# A nanobody against the strand edge of a bacterial Se/S carrier-like domain

A protein surface that mixes hydrophobic side chains with carboxylates poses a chemical problem: a binder must displace water from it without leaving buried charges and backbone groups unpaired. The site considered here belongs to a bacterial putative Se/S carrier protein-like domain-containing protein.

Target sequence: MEYTAVFYTHSGAIKYDKFLREQSVKCQLMPVPRALSTSCGIGIRFTYDGDISLIVSSDIEKIFKATASGYELIYENE

Starting nanobody (VHH): QVQLQESGGGLVQAGGSLRLSCAASGRTSSVHYVGWFRQAPGKEREFVATVRLSDGSTVYADFVKGRFTLSRDNAKNMVYLQMNSLKPEDTAVYYCGASNFATVPTSESYYKYWGQGTQVTVSS

All structures and outcomes come from computation, and none from experiment. Numbering is sequential along each chain and follows no antibody scheme. Every swap is in the binder and is made on the working design, the best one so far.

Initially, the binder's CDR3 pairs its backbone with the target strand spanning Leu73 to Glu76. It also reaches the target's short helix, Ile52 to Leu54, the adjacent Asp51 and Val56, and the tail of Asn77 and Glu78. CDR1 meets target Glu76.

## CDR3 along the strand

Design 1 is p.Ala102Leu + p.Lys112Arg. Ala102 rests against target Leu73 and Ile74, pairing backbones with the latter, and Lys112 hydrogen-bonds to target Asn77. Checked in silico, the pair looks like an upgrade and becomes the working design. The old contacts persist, while Leu102 adds target Tyr75 and Arg112 forms a salt bridge with target Glu78. Either addition could explain the gain.

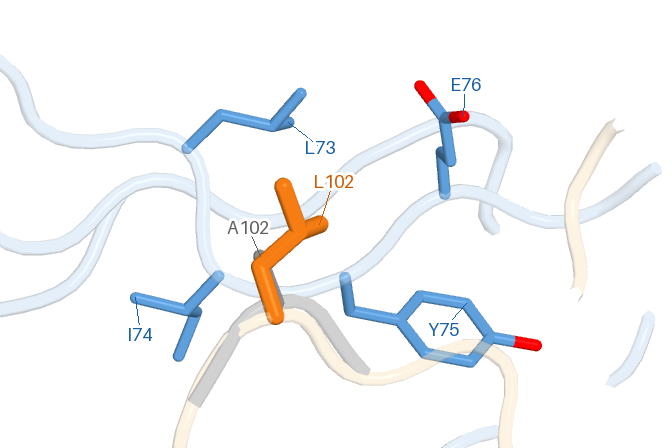
The p.Ala102Leu swap beside target Leu73 to Glu76, with the old side chain gray, the new one orange and target residues blue. These views use one predicted model apiece and draw its polar contacts as dashes; some don't hold up in repeat predictions, and the text doesn't count them.

Design 2, p.Asn100Leu, replaces a residue that lies against target Tyr75 and hydrogen-bonds to the backbone of target Glu76. The swap leaves the nanobody a stronger predicted binder and is kept. Leu100 contacts target Tyr75 and Glu78, and binder Ser30 and Tyr113 gain contacts with that glutamate. Better packing apparently outweighs the hydrogen bonds to target Glu76 lost from binder position 100 and His32.

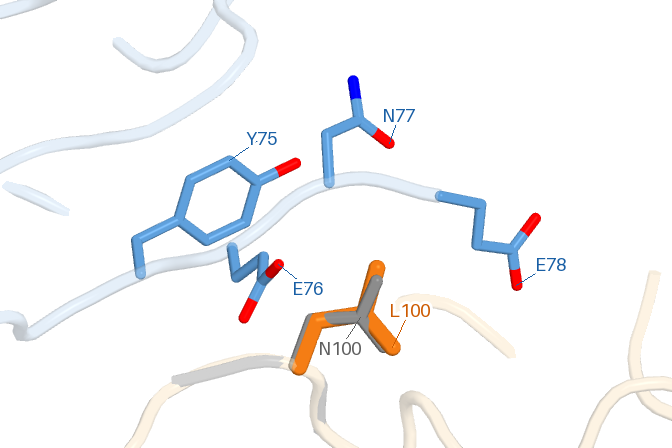
The p.Asn100Leu swap beside target Tyr75 to Glu78.

Design 3 is p.Leu100Phe + p.Phe101Met + p.Arg112Gln. Leu100 touches target Tyr75 and Glu78, Phe101 sits against target Ser53, Val56 and Tyr75, and Arg112 hydrogen-bonds to target Tyr75 and Asn77. The modelled interface is plausibly far less stable, and the swaps are dropped. No reliable binding arrangement emerges, so the effects of altered shape and lost charge cannot be separated.

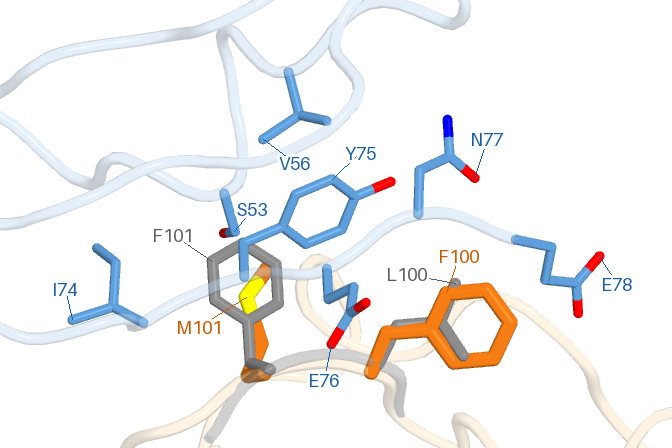
The p.Leu100Phe + p.Phe101Met swaps, overlaid on the working design's pose, with target Ser53, Val56 and Ile74 to Glu78.

## CDR3 between the helix and the strand

Design 4, p.Ser107Arg, changes a serine that only grazes target Asp51. With this modification, predicted affinity falls sharply, and the serine stays. The binder cannot be placed with confidence, so contacts do not explain why a positive charge near an aspartate fares poorly here.

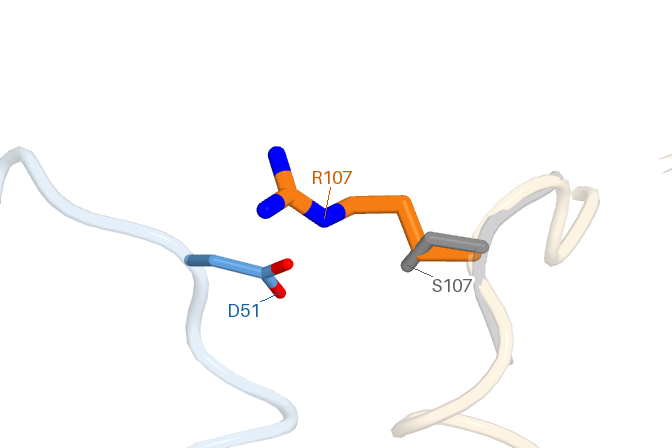
The p.Ser107Arg swap, overlaid on the working design's pose, near target Asp51.

Design 5 is p.Leu102Met + p.Ser107Asp. Leu102 covers target Leu73 to Tyr75, and Ser107 lies at the fringe of target Asp51. With these swaps, the complex is expected to form much less readily, and neither is retained. Its geometry is uncertain. Repulsion between aspartates is one possible cause, and the flexibility of methionine another.

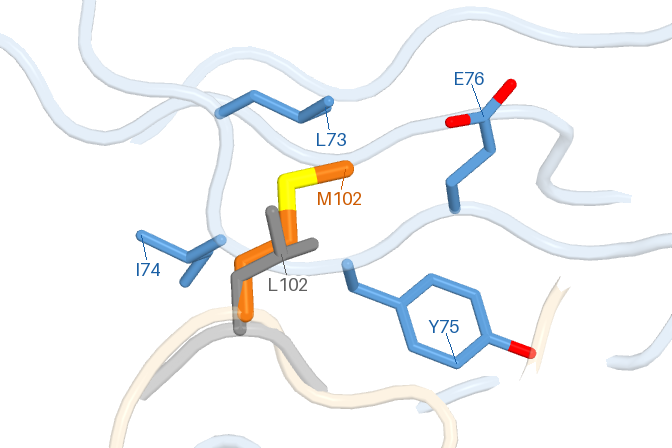
The p.Leu102Met swap, overlaid on the working design's pose, along target Leu73 to Glu76.

Design 6, p.Leu100Ile + p.Thr103Asn, alters the leucine against target Tyr75 and Glu78 and the threonine against target Ile74. In silico this looks like a large downgrade, and it is discarded. No dependable pose results. Moving the branch point at 100 or adding polarity at 103 might disturb the fit along the strand.

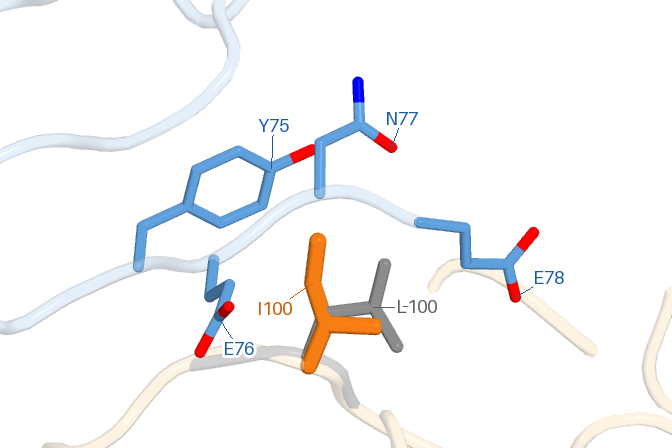
The p.Leu100Ile swap, overlaid on the working design's pose, beside target Tyr75 to Glu78.

Design 7, p.Phe101Trp, enlarges the ring that meets target Ser53, Val56 and Tyr75. It leaves a binder computed to be stronger, which becomes the working design. Trp101 keeps those neighbours and adds target Ile52 and Ile74, although binder Tyr110 loses its packing against target Asp51. The indole probably fills the hydrophobic space between helix and strand more completely.

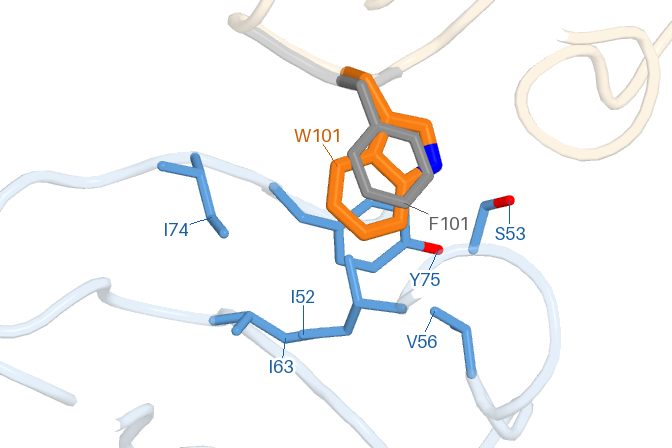
The p.Phe101Trp swap among target Ile52, Ser53, Val56, Ile63, Ile74 and Tyr75.

Design 8 is p.Leu100Lys + p.Leu102Phe + p.Arg112Pro. Leu100 now contacts target Glu78, Leu102 lines the strand, and Arg112 hydrogen-bonds to target Tyr75 and Asn77. The predicted interface is plausibly much less stable, so the working design stands. No convincing placement is found. Proline cannot donate arginine's hydrogen bonds and may distort the loop, but its effect is not isolated.

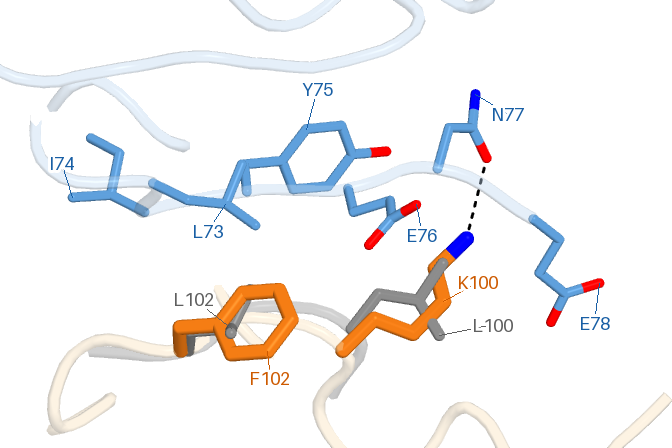
The p.Leu100Lys + p.Leu102Phe swaps along target Leu73 to Glu78.

Design 9 is p.Leu100Asn + p.Trp101Leu + p.Tyr110His. The outgoing residues touch, respectively, target Glu78, the space between helix and strand, and target Ser53. Through these changes, computed affinity falls steeply, and all are set aside. The bound orientation is unresolved, though losing the indole's broad contact is a likely contributor.

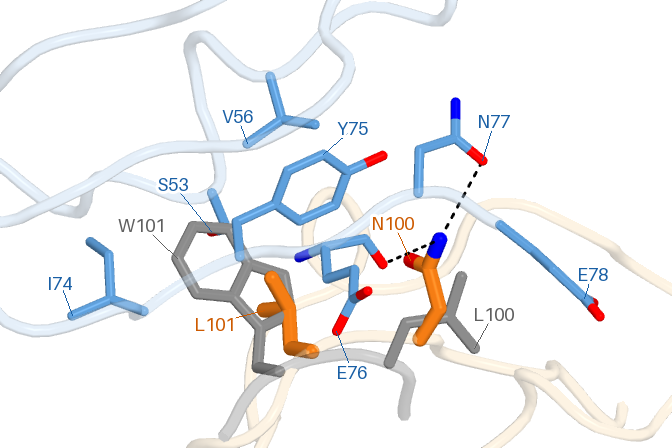
The p.Leu100Asn + p.Trp101Leu swaps with target Ser53, Val56 and Ile74 to Glu78.

## The acidic rim

Design 10 is p.Ser30Ala + p.Leu100Asn + p.Tyr110Phe. Ser30 in CDR1 brushes target Glu78, Leu100 leans on the same residue, and Tyr110 meets target Ser53. If the binder takes these swaps, its complex is predicted to form far less readily, so they are not adopted. Ala30 contacts target Glu78, Phe110 stays against target Ser53, and Asn100 returns to target Tyr75 and the Glu76 backbone. The loss agrees with the earlier preference for leucine at 100, although the contacts hardly explain its size.

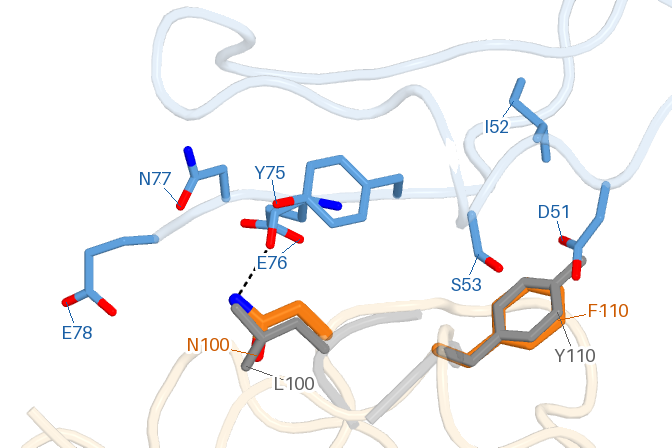
The p.Leu100Asn + p.Tyr110Phe swaps with target Asp51 to Ser53 and Tyr75 to Glu78.

Design 11 is p.Ser30Arg + p.Ser54Arg + p.Ser107Arg. Ser30 and Ser107 scarcely reach target Glu78 and Asp51, respectively, and binder Ser54 in CDR2 has no consistent partner. Checked in silico, the set looks like an upgrade and is carried forward. Arg30 forms a salt bridge with target Glu76 and hydrogen-bonds to the backbone of target Asn77. Arg107 forms a salt bridge with target Asp51, while Arg54 finds no lasting contact. Charge complementarity is the likely benefit. Since p.Ser107Arg alone fares badly in design 4, its value seems to depend on context, perhaps Trp101 or the accompanying arginines.

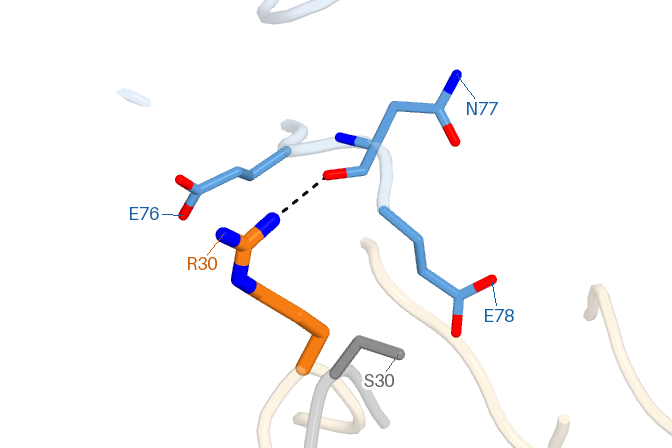
The p.Ser30Arg swap beside target Glu76, Asn77 and Glu78.

## Around the helix

Design 12, p.Trp101Phe, changes the ring spanning target Ile52, Ser53, Val56, Ile74 and Tyr75. It leaves a weaker predicted binder, and tryptophan stays. Phe101 misses both isoleucines, mirroring design 7 and supporting the inference that the larger ring's reach matters.

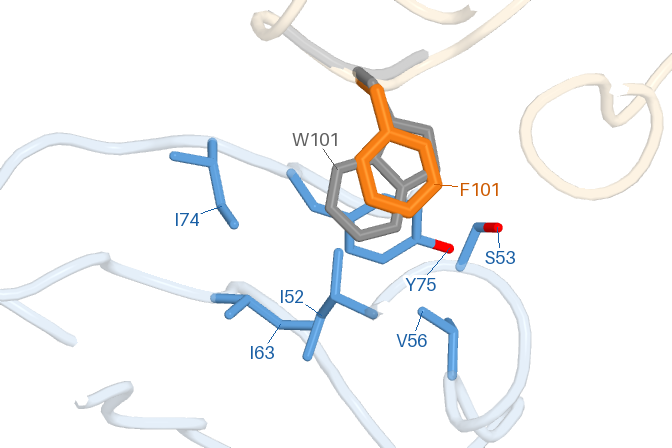
The p.Trp101Phe swap among target Ile52, Ser53, Val56, Ile63, Ile74 and Tyr75.

Design 13, p.Tyr110Ala, replaces a side chain that now hydrogen-bonds to target Asp51 and rests on target Ser53. The modelled interface is plausibly about as stable as before, and the working design keeps tyrosine. Ala110 only skims target Ser53, so the tyrosine's contacts appear dispensable, perhaps because Arg107 also engages the aspartate.

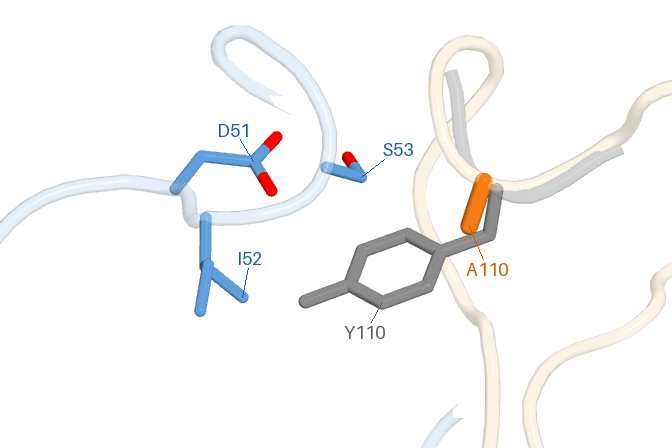
The p.Tyr110Ala swap beside target Asp51, Ile52 and Ser53.

Design 14, p.Arg107Phe, exchanges the salt-bridge partner of target Asp51. With this modification, expected affinity falls, and arginine is retained. Phe107 makes only glancing contact with the aspartate, suggesting that in this background charge matters more than bulk.

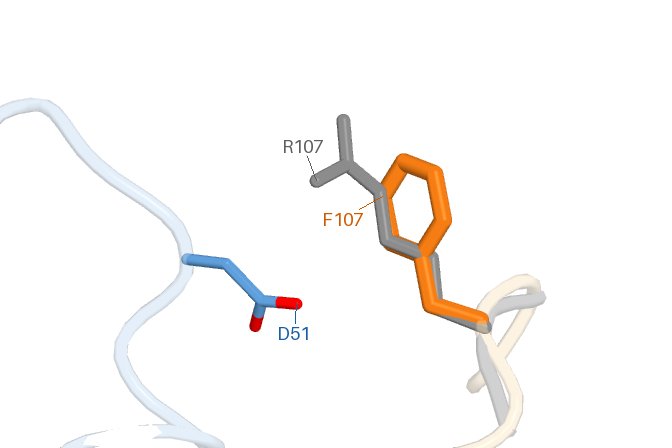
The p.Arg107Phe swap near target Asp51.

## The strand and tail

Design 15, p.Leu102Phe, concerns the residue that covers target Leu73 to Tyr75 and pairs backbones with target Ile74. After this swap, the complex is predicted to form about as readily, and leucine remains. Phe102 makes the same contacts, so the position seems to accept a ring without profiting from it. This tentatively points to the other swaps as the trouble in design 8.

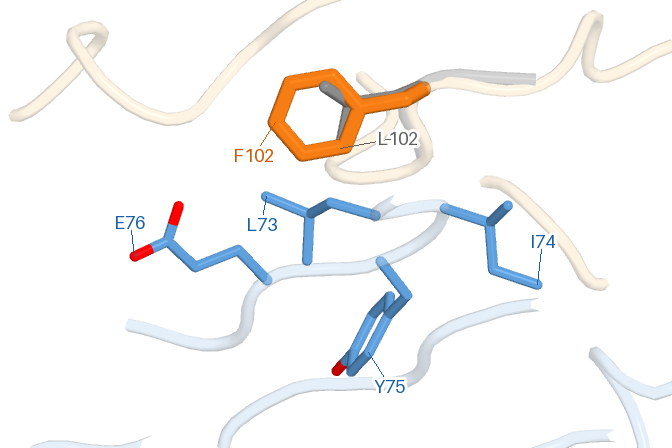
The p.Leu102Phe swap along target Leu73 to Glu76.

Design 16, p.Tyr113Leu, replaces a CDR3 residue that both lies against and hydrogen-bonds to target Glu78. In silico it looks like a severe downgrade and is rejected. Leu113 has no persistent target contact, and Arg112 loses its salt bridge to target Glu78, although Leu100 gains contact with target Asn77. The tyrosine may hold the terminal glutamate where the arginine can reach it.

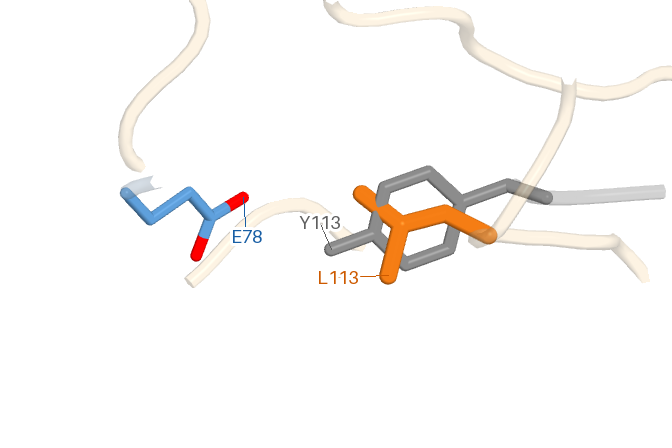
The p.Tyr113Leu swap near target Glu78.

## The whole interface

The best overall is design 11, predicted to bind far better than the starting nanobody. It carries p.Ser30Arg + p.Ser54Arg + p.Asn100Leu + p.Phe101Trp + p.Ala102Leu + p.Ser107Arg + p.Lys112Arg.

Final sequence: QVQLQESGGGLVQAGGSLRLSCAASGRTSRVHYVGWFRQAPGKEREFVATVRLRDGSTVYADFVKGRFTLSRDNAKNMVYLQMNSLKPEDTAVYYCGASLWLTVPTRESYYRYWGQGTQVTVSS

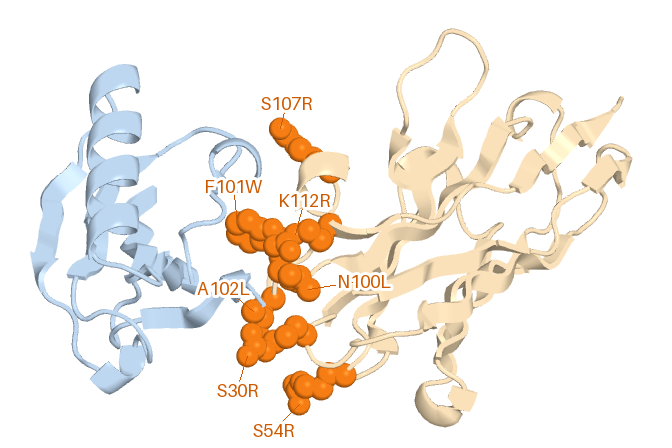
The final complex, with the target pale blue, the binder pale orange and side chains that differ from the start as orange spheres.

The predictions favor a hydrophobic CDR3 centre: leucine at 100, tryptophan at 101 between helix and strand, and leucine or phenylalanine at 102, its backbone paired with target Ile74. Around this centre they favor partners for the carboxylates, with Arg30 at target Glu76, Arg107 at target Asp51, and Arg112 and Tyr113 at target Glu78. The benefit of Arg107 depends on context, and those of Arg30, Arg54 and Arg112 are never isolated. Binder position 110 tolerates alanine.

The predictions disfavor a smaller side chain at 101, leucine in place of Tyr113, and a neutral ring in place of the established Arg107. Less certainly, because the evidence comes from combined swaps, they also argue against aspartate at 107 and glutamine or proline at 112.